# Reshaping a minibinder against a Costars domain

Our target is a Costars domain-containing protein from Chytridiomycetes: MTAAVTEEVKQLVQEIMRLGTKNSNGVWVVKFGVIVRDERCGDIFEALVGTLKAAKKRGVIDYKSELLLQNVHDDVDIILLTESPQQ

We start from this 64-residue minibinder: FEWFKKLSKEEKQVLKEGMLIILGIFRYTARALKAKGFKEEHKIVSFYKNQFLSIYLALFGNEQ

Structure prediction before any mutation:
Amino acid sequence: MTAAVTEEVKQLVQEIMRLGTKNSNGVWVVKFGVIVRDERCGDIFEALVGTLKAAKKRGVIDYKSELLLQNVHDDVDIILLTESPQQ
Amino acid sequence: FEWFKKLSKEEKQVLKEGMLIILGIFRYTARALKAKGFKEEHKIVSFYKNQFLSIYLALFGNEQ
């Protein structure tokens, strides 16, 4: 994985904690519809859904959908699996 | 996707190349709009870019 992708994944973790809430198990969760509409995330991530897929592949986040489309999958939970992503 | 799995290797390659060209156009357009300060237009193009990218990744993102 490139350093640029690693930095985007680290930034994604910070944005999930900013936009999300902790559930009853103490885990950060944000709805896809919330993060995809956030202006700050739009400025930071050139291709947010690509960053989300990369983070899922690395085990940093999880979400239960093969496809993330705004207006269709707004209620999909983006679950933060680690606050300190590794390389 | 059953229909995608039934495509020939050549059919998949044509689809992939076409989608990559369209993604390049989205990237170029979004970068140009952002650089010129057209924030609302940039938001609109970025919306469609994300939608298209999601579809592309669902089809080809696991071929690595």

On the target, the site includes a loop bearing Glu46 and Ala47, a helix carrying Val49 and Lys53, and a second loop running from Leu67 to Asn71. The binder meets it mainly with its third helix, helped by its second. All the structures and changes in binding we discuss are computed, and none is measured. We compare each mutant with the template, the best design so far.

## F38K+F47Y+K49F

On the binder, Phe38 sits in a loop with no lasting target contact. In helix 3, Phe47 rests against the target's Gln70, and Lys49 hydrogen-bonds to the backbone of its Glu46.

The predicted verdict on this mutant is an improved binder, and it becomes the template. Tyr47 keeps Gln70 and adds a hydrogen bond to Asn71, Phe49 covers Ala47, and Lys38 makes no steady contact. The binder's Asn50 also bonds to the Leu48 backbone, and its Ala58 meets Leu67. The helix may be better seated, though we cannot credit any one substitution.

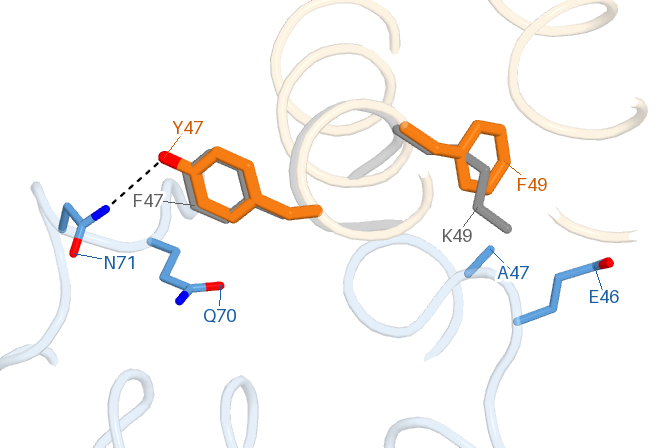
F47Y and K49F near the target's Glu46, Ala47, Gln70 and Asn71, with old side chains gray, new ones orange and target residues blue. In every panel, a dashed line is a polar contact in that particular model; some don't hold up in repeat predictions, and the text doesn't count them.

## F1M+I55Y

The binder's terminal Phe1 only grazes the target's Glu66, while Ile55, in helix 3, brushes Leu67 and Leu69.

Predicted affinity improves over the template, so we keep both substitutions. Met1 has no stable contact, but Tyr55 lies against both leucines, plausibly because a broad ring reaches nonpolar surface that isoleucine cannot. The binder's Leu57 also gains Val49, and its Asn62 bonds to Lys53.

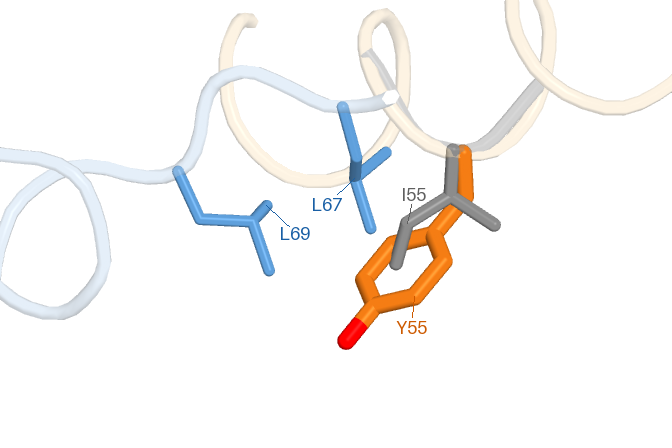
I55Y beside the target's Leu67 and Leu69.

## Y47F

Now we remove the hydroxyl from the binder's Tyr47, which contacts Gln70 and hydrogen-bonds to Asn71.

Upon this substitution, the complex is predicted to form about as readily, and the template stands. Phe47 loses the bond but keeps Gln70, suggesting that the hydroxyl adds little.

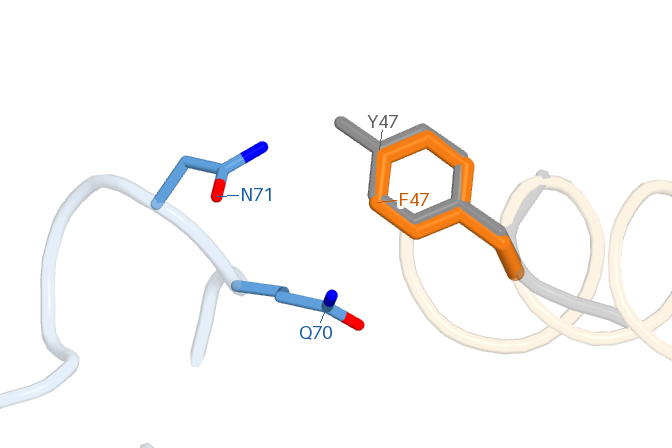
Y47F beside the target's Gln70 and Asn71.

## Q51Y+S54W+Y55W

These binder positions face the target's second loop. Gln51 touches Leu69 and bonds to the Gln70 backbone, Ser54 bonds to the Leu68 backbone, and Tyr55 covers Leu67 and Leu69.

The computed verdict is a severely impaired binder, which we discard. The complex has no reliable model, so we cannot read new contacts. Three larger aromatic groups may crowd a closely fitted surface, especially where tryptophan replaces a small serine.

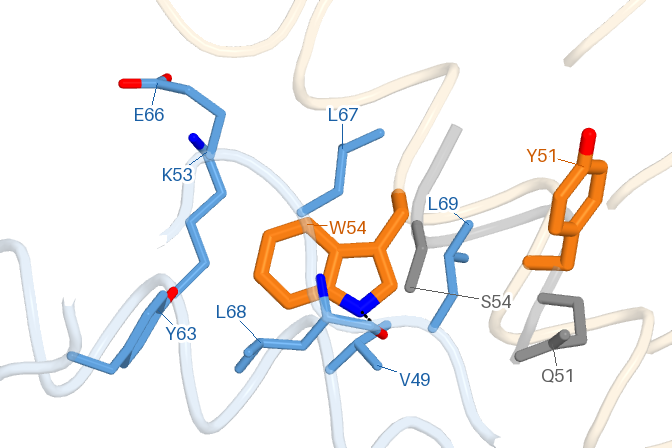
S54W and Q51Y near the target's Val49, Lys53 and Glu66 through Leu69.

## R27K+F49D

The binder's Arg27, in helix 2, leans on the target's Glu46, and Phe49 covers neighbouring Ala47.

Expected affinity falls below the template's, and we keep neither change. Lys27 and Asp49 make only glancing contacts, and Tyr47 loses its bond to Asn71. Aspartate probably fits poorly here, removing nonpolar cover and bringing negative charge near Glu46, although the lysine may share the cost.

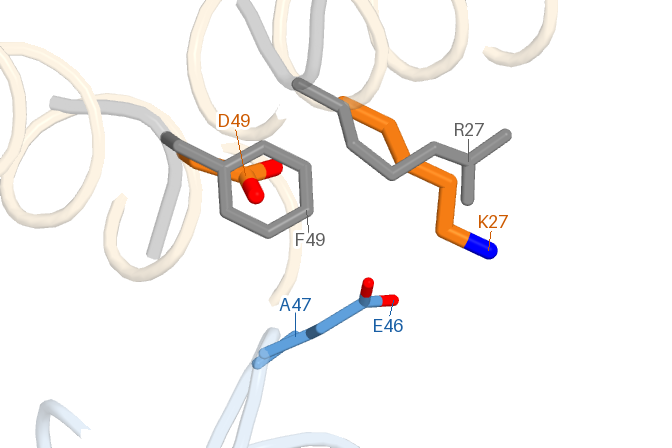
F49D and R27K near the target's Glu46 and Ala47.

## A32E

The binder's Ala32 lies in helix 2 and has no persistent target contact.

With glutamate here, the complex is predicted to form less readily, so alanine stays. Glu32 makes no steady contact either, which leaves the loss unexplained by the interface.

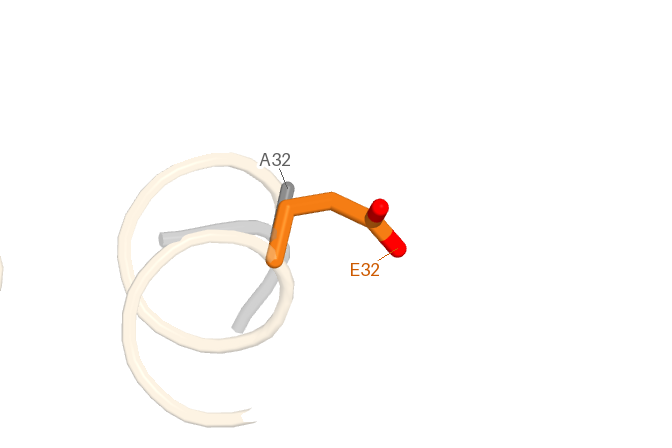
A32E, with no target residue near enough to be drawn.

## K34R+Y47M+S54D

The binder's Lys34, in helix 2, hydrogen-bonds to the backbone of the target's Asp43. Tyr47 engages Gln70 and Asn71, and Ser54 bonds to the Leu68 backbone.

Our predicted verdict is a greatly impaired binder, and the template is unchanged. No trustworthy arrangement of the complex emerges. One suspect is Asp54, which would put a charge near leucines and cannot donate a hydrogen bond as serine does, but the other substitutions could matter too.

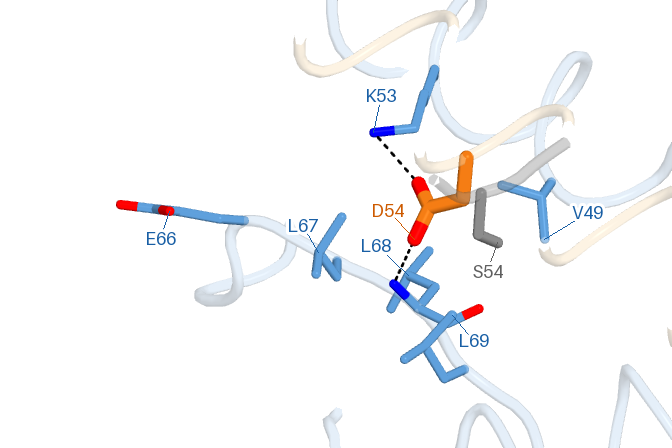
S54D near the target's Val49, Lys53 and Glu66 through Leu69.

## K34P

Here the binder's Lys34, with its bond to the Asp43 backbone, changes alone.

Modelled affinity drops far below the template's, so we retain lysine. Pro34 has no lasting target contact. Proline also lacks the backbone NH that a helix uses, so the cost may reflect a distorted helix 2 as well as the missing bond.

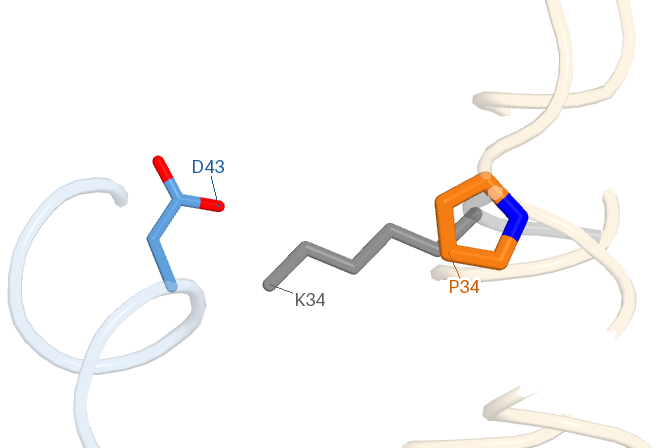
K34P near the target's Asp43.

## Y28F

Tyr28, in the binder's second helix, makes no steady contact with the target.

After this substitution, the complex is expected to form about as readily, and we stay with the template. Phe28 likewise has no regular partner on the target, so the hydroxyl seems dispensable.

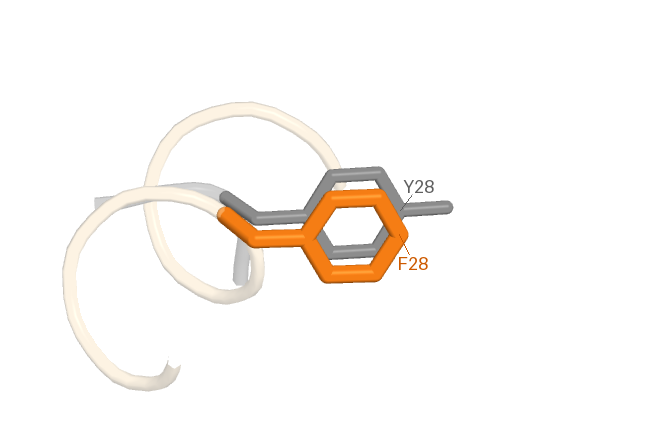
Y28F, with no target residue within drawing range.

## R31M+L53F+Y55R

The binder's Arg31, in helix 2, lies along the target's Glu46 and forms a salt bridge with it. Leu53 contacts Ala47 and Val49, and Tyr55 spans Leu67 and Leu69.

The computed verdict is a much poorer binder, and we set it aside. Met31 loses Glu46, and Arg55 holds only Leu69. Phe53 extends to Gly50 and Arg27 bonds to the Glu46 backbone, but Asn50 loses its bond to Leu48. The added contacts apparently cannot offset the lost charge pair and leucine cover, or the larger Phe53 may itself shift the helix.

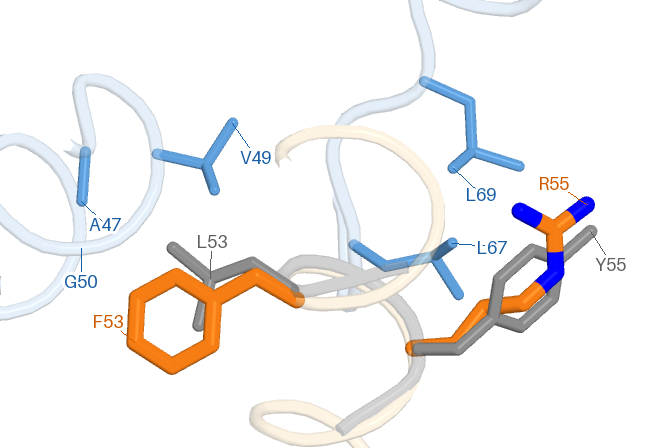
L53F and Y55R near the target's Ala47, Val49, Gly50, Leu67 and Leu69.

## A30T

Ala30 is a helix 2 residue of the binder without a stable target contact.

Predicted affinity rises above the template's, and we carry Thr30 forward. It makes no steady contact itself, while the binder's Leu53 loses Ala47 and its Leu57 loses Val49. The contacts do not explain this gain; an effect on the binder's own packing is one possibility.

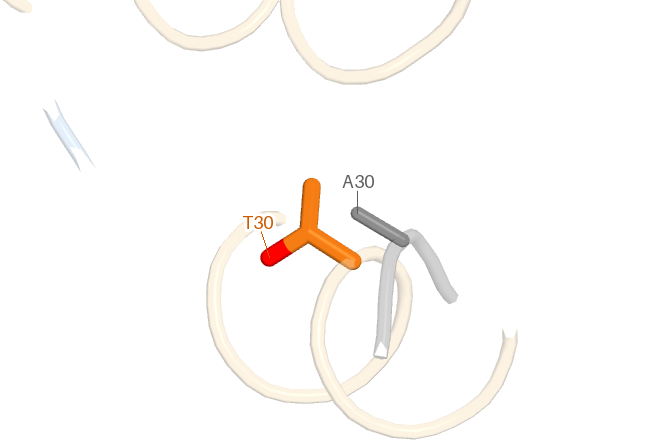
A30T, with no target residue close enough to show.

## F49Y+S54A+Y55I

In the template, Phe49 covers the target's Ala47, Ser54 bonds to the Leu68 backbone, and Tyr55 rests on Leu67 and Leu69.

Upon these substitutions, the complex is predicted to form far less readily, and we reject them. Tyr49 keeps Ala47, but Ala54 has no hydroxyl to bond with and merely skims its neighbours, while Ile55 just grazes Leu67. A loosened hold on the leucine loop is the likely cause.

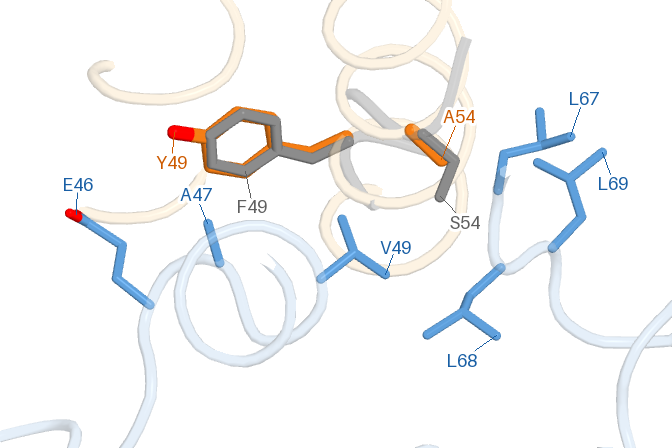
S54A and F49Y near the target's Glu46, Ala47, Val49 and Leu67 through Leu69.

## N50R

The binder's Asn50, in helix 3, hydrogen-bonds to the backbone of the target's Leu48 and Val49, and also sits against Val49.

The modelled verdict is an equivalent binder, so Asn50 remains. Arg50 instead touches Val36 and bonds to Gln70. The longer side chain seems to trade one set of interactions for another of similar worth.

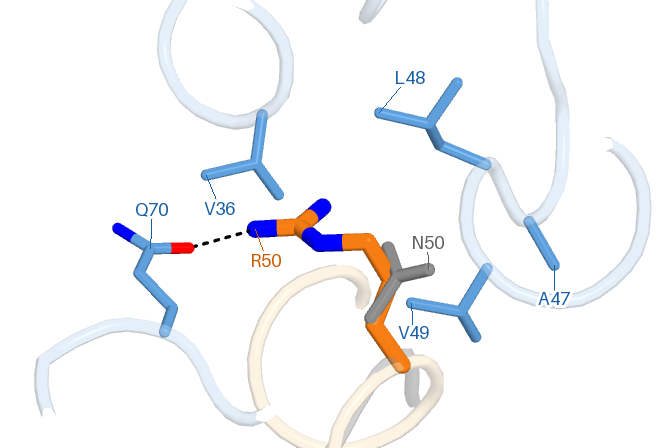
N50R among the target's Val36, Ala47, Leu48, Val49 and Gln70.

## R27M+K43Q+Q51M

The binder's Arg27 leans on Glu46, Lys43 in helix 3 now has no steady target contact, and Gln51 touches Leu69 while bonding to the Gln70 backbone.

Expected affinity is diminished, and we keep the template. Met27 hardly reaches Glu46, Gln43 has no regular partner, and Met51 keeps Leu69 without the hydrogen bond. Leu53 and Leu57 regain Ala47 and Val49, respectively, but this apparently fails to repay the lost polar interactions.

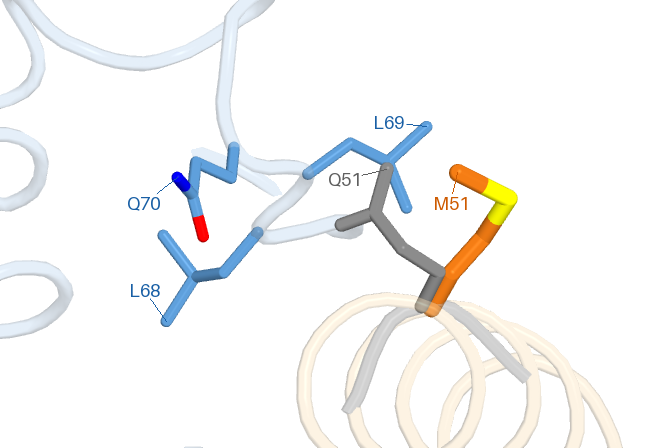
Q51M beside the target's Leu68, Leu69 and Gln70.

## F49V+Y55M

This mutant replaces the binder's rings at Phe49, over Ala47, and Tyr55, over Leu67 and Leu69.

With this pair, the complex is computed to form much less readily, so both rings stay. Val49 of the binder only brushes Ala47, Met55 only brushes Leu67, and Arg27 slips off Glu46. Both replacements are nonpolar, which suggests that size and shape matter beyond hydrophobicity.

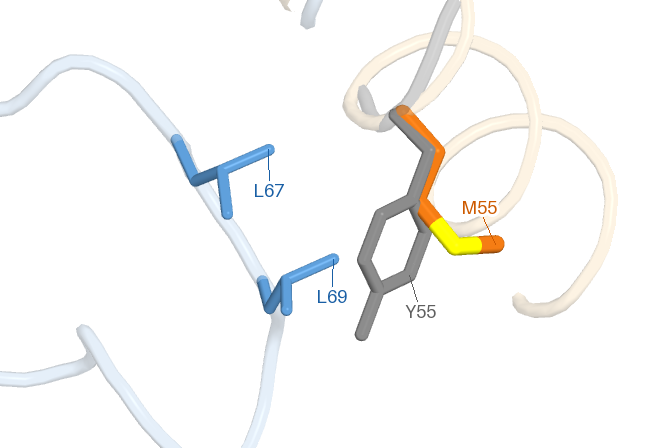
Y55M near the target's Leu67 and Leu69.

## R31L+Y47S

The binder's Arg31 forms its salt bridge with Glu46, and Tyr47 engages Gln70 and Asn71.

The predicted verdict is a strongly impaired binder, which we do not keep. Leu31 loses the target, Ser47 scarcely reaches Gln70, and Arg27 leaves Glu46. Lys34 picks up a salt bridge to Glu46 and Leu53 regains Ala47, seemingly too little to replace the arginine and the ring.

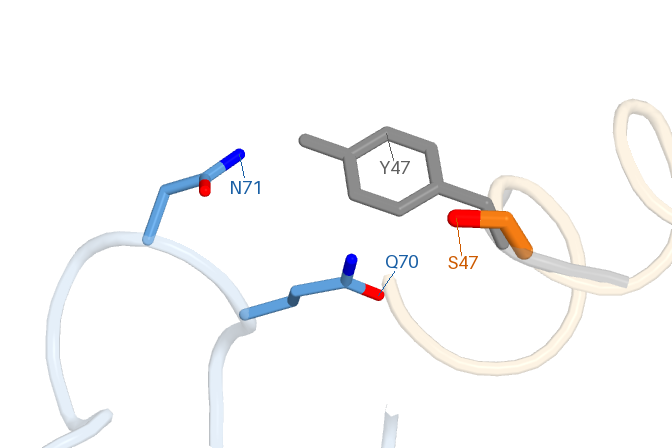
Y47S near the target's Gln70 and Asn71.

## What this target wants

Our best design is the A30T mutant, which carries F1M+A30T+F38K+F47Y+K49F+I55Y: MEWFKKLSKEEKQVLKEGMLIILGIFRYTTRALKAKGKKEEHKIVSYYFNQFLSYYLALFGNEQ

Its interface is modelled with confidence, and it is predicted to bind far better than the starting design.

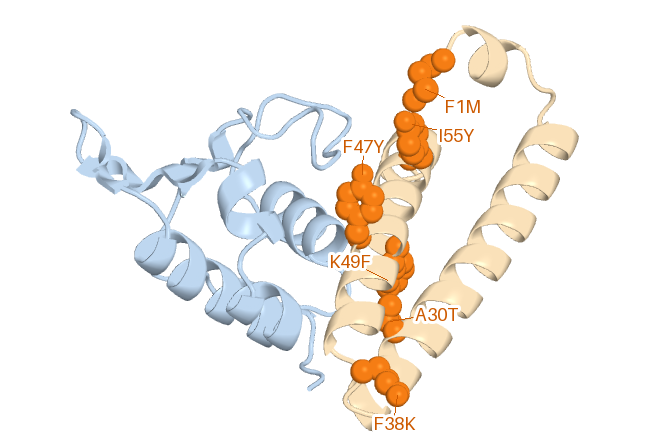
The final complex, with the target pale blue, the binder pale orange and side chains changed from the start as orange spheres.

The predictions favor aromatic side chains along the binder's third helix: tyrosine or phenylalanine at 47 against the target's Gln70, phenylalanine at 49 over Ala47, and tyrosine at 55 across Leu67 and Leu69. Between them, they favor hydrogen bonds to the target's backbone from Gln51 and a small Ser54, while position 50 accepts asparagine or arginine. Leu53, Leu57 and Ala58 add nonpolar contact, and Gly61 and Asn62 bond to the target's Lys57 and Lys53.

On helix 2, the predictions favor Arg27 and Arg31 beside the target's Glu46, Lys34 reaching the Asp43 backbone, and threonine over alanine at 30.

They argue against proline at 34 and glutamate at 32. Less firmly, because these changes come in combinations, they also argue against losing the rings, removing the charge at 31, putting an acid at 49, or making position 54 bulky, acidic or unable to hydrogen-bond.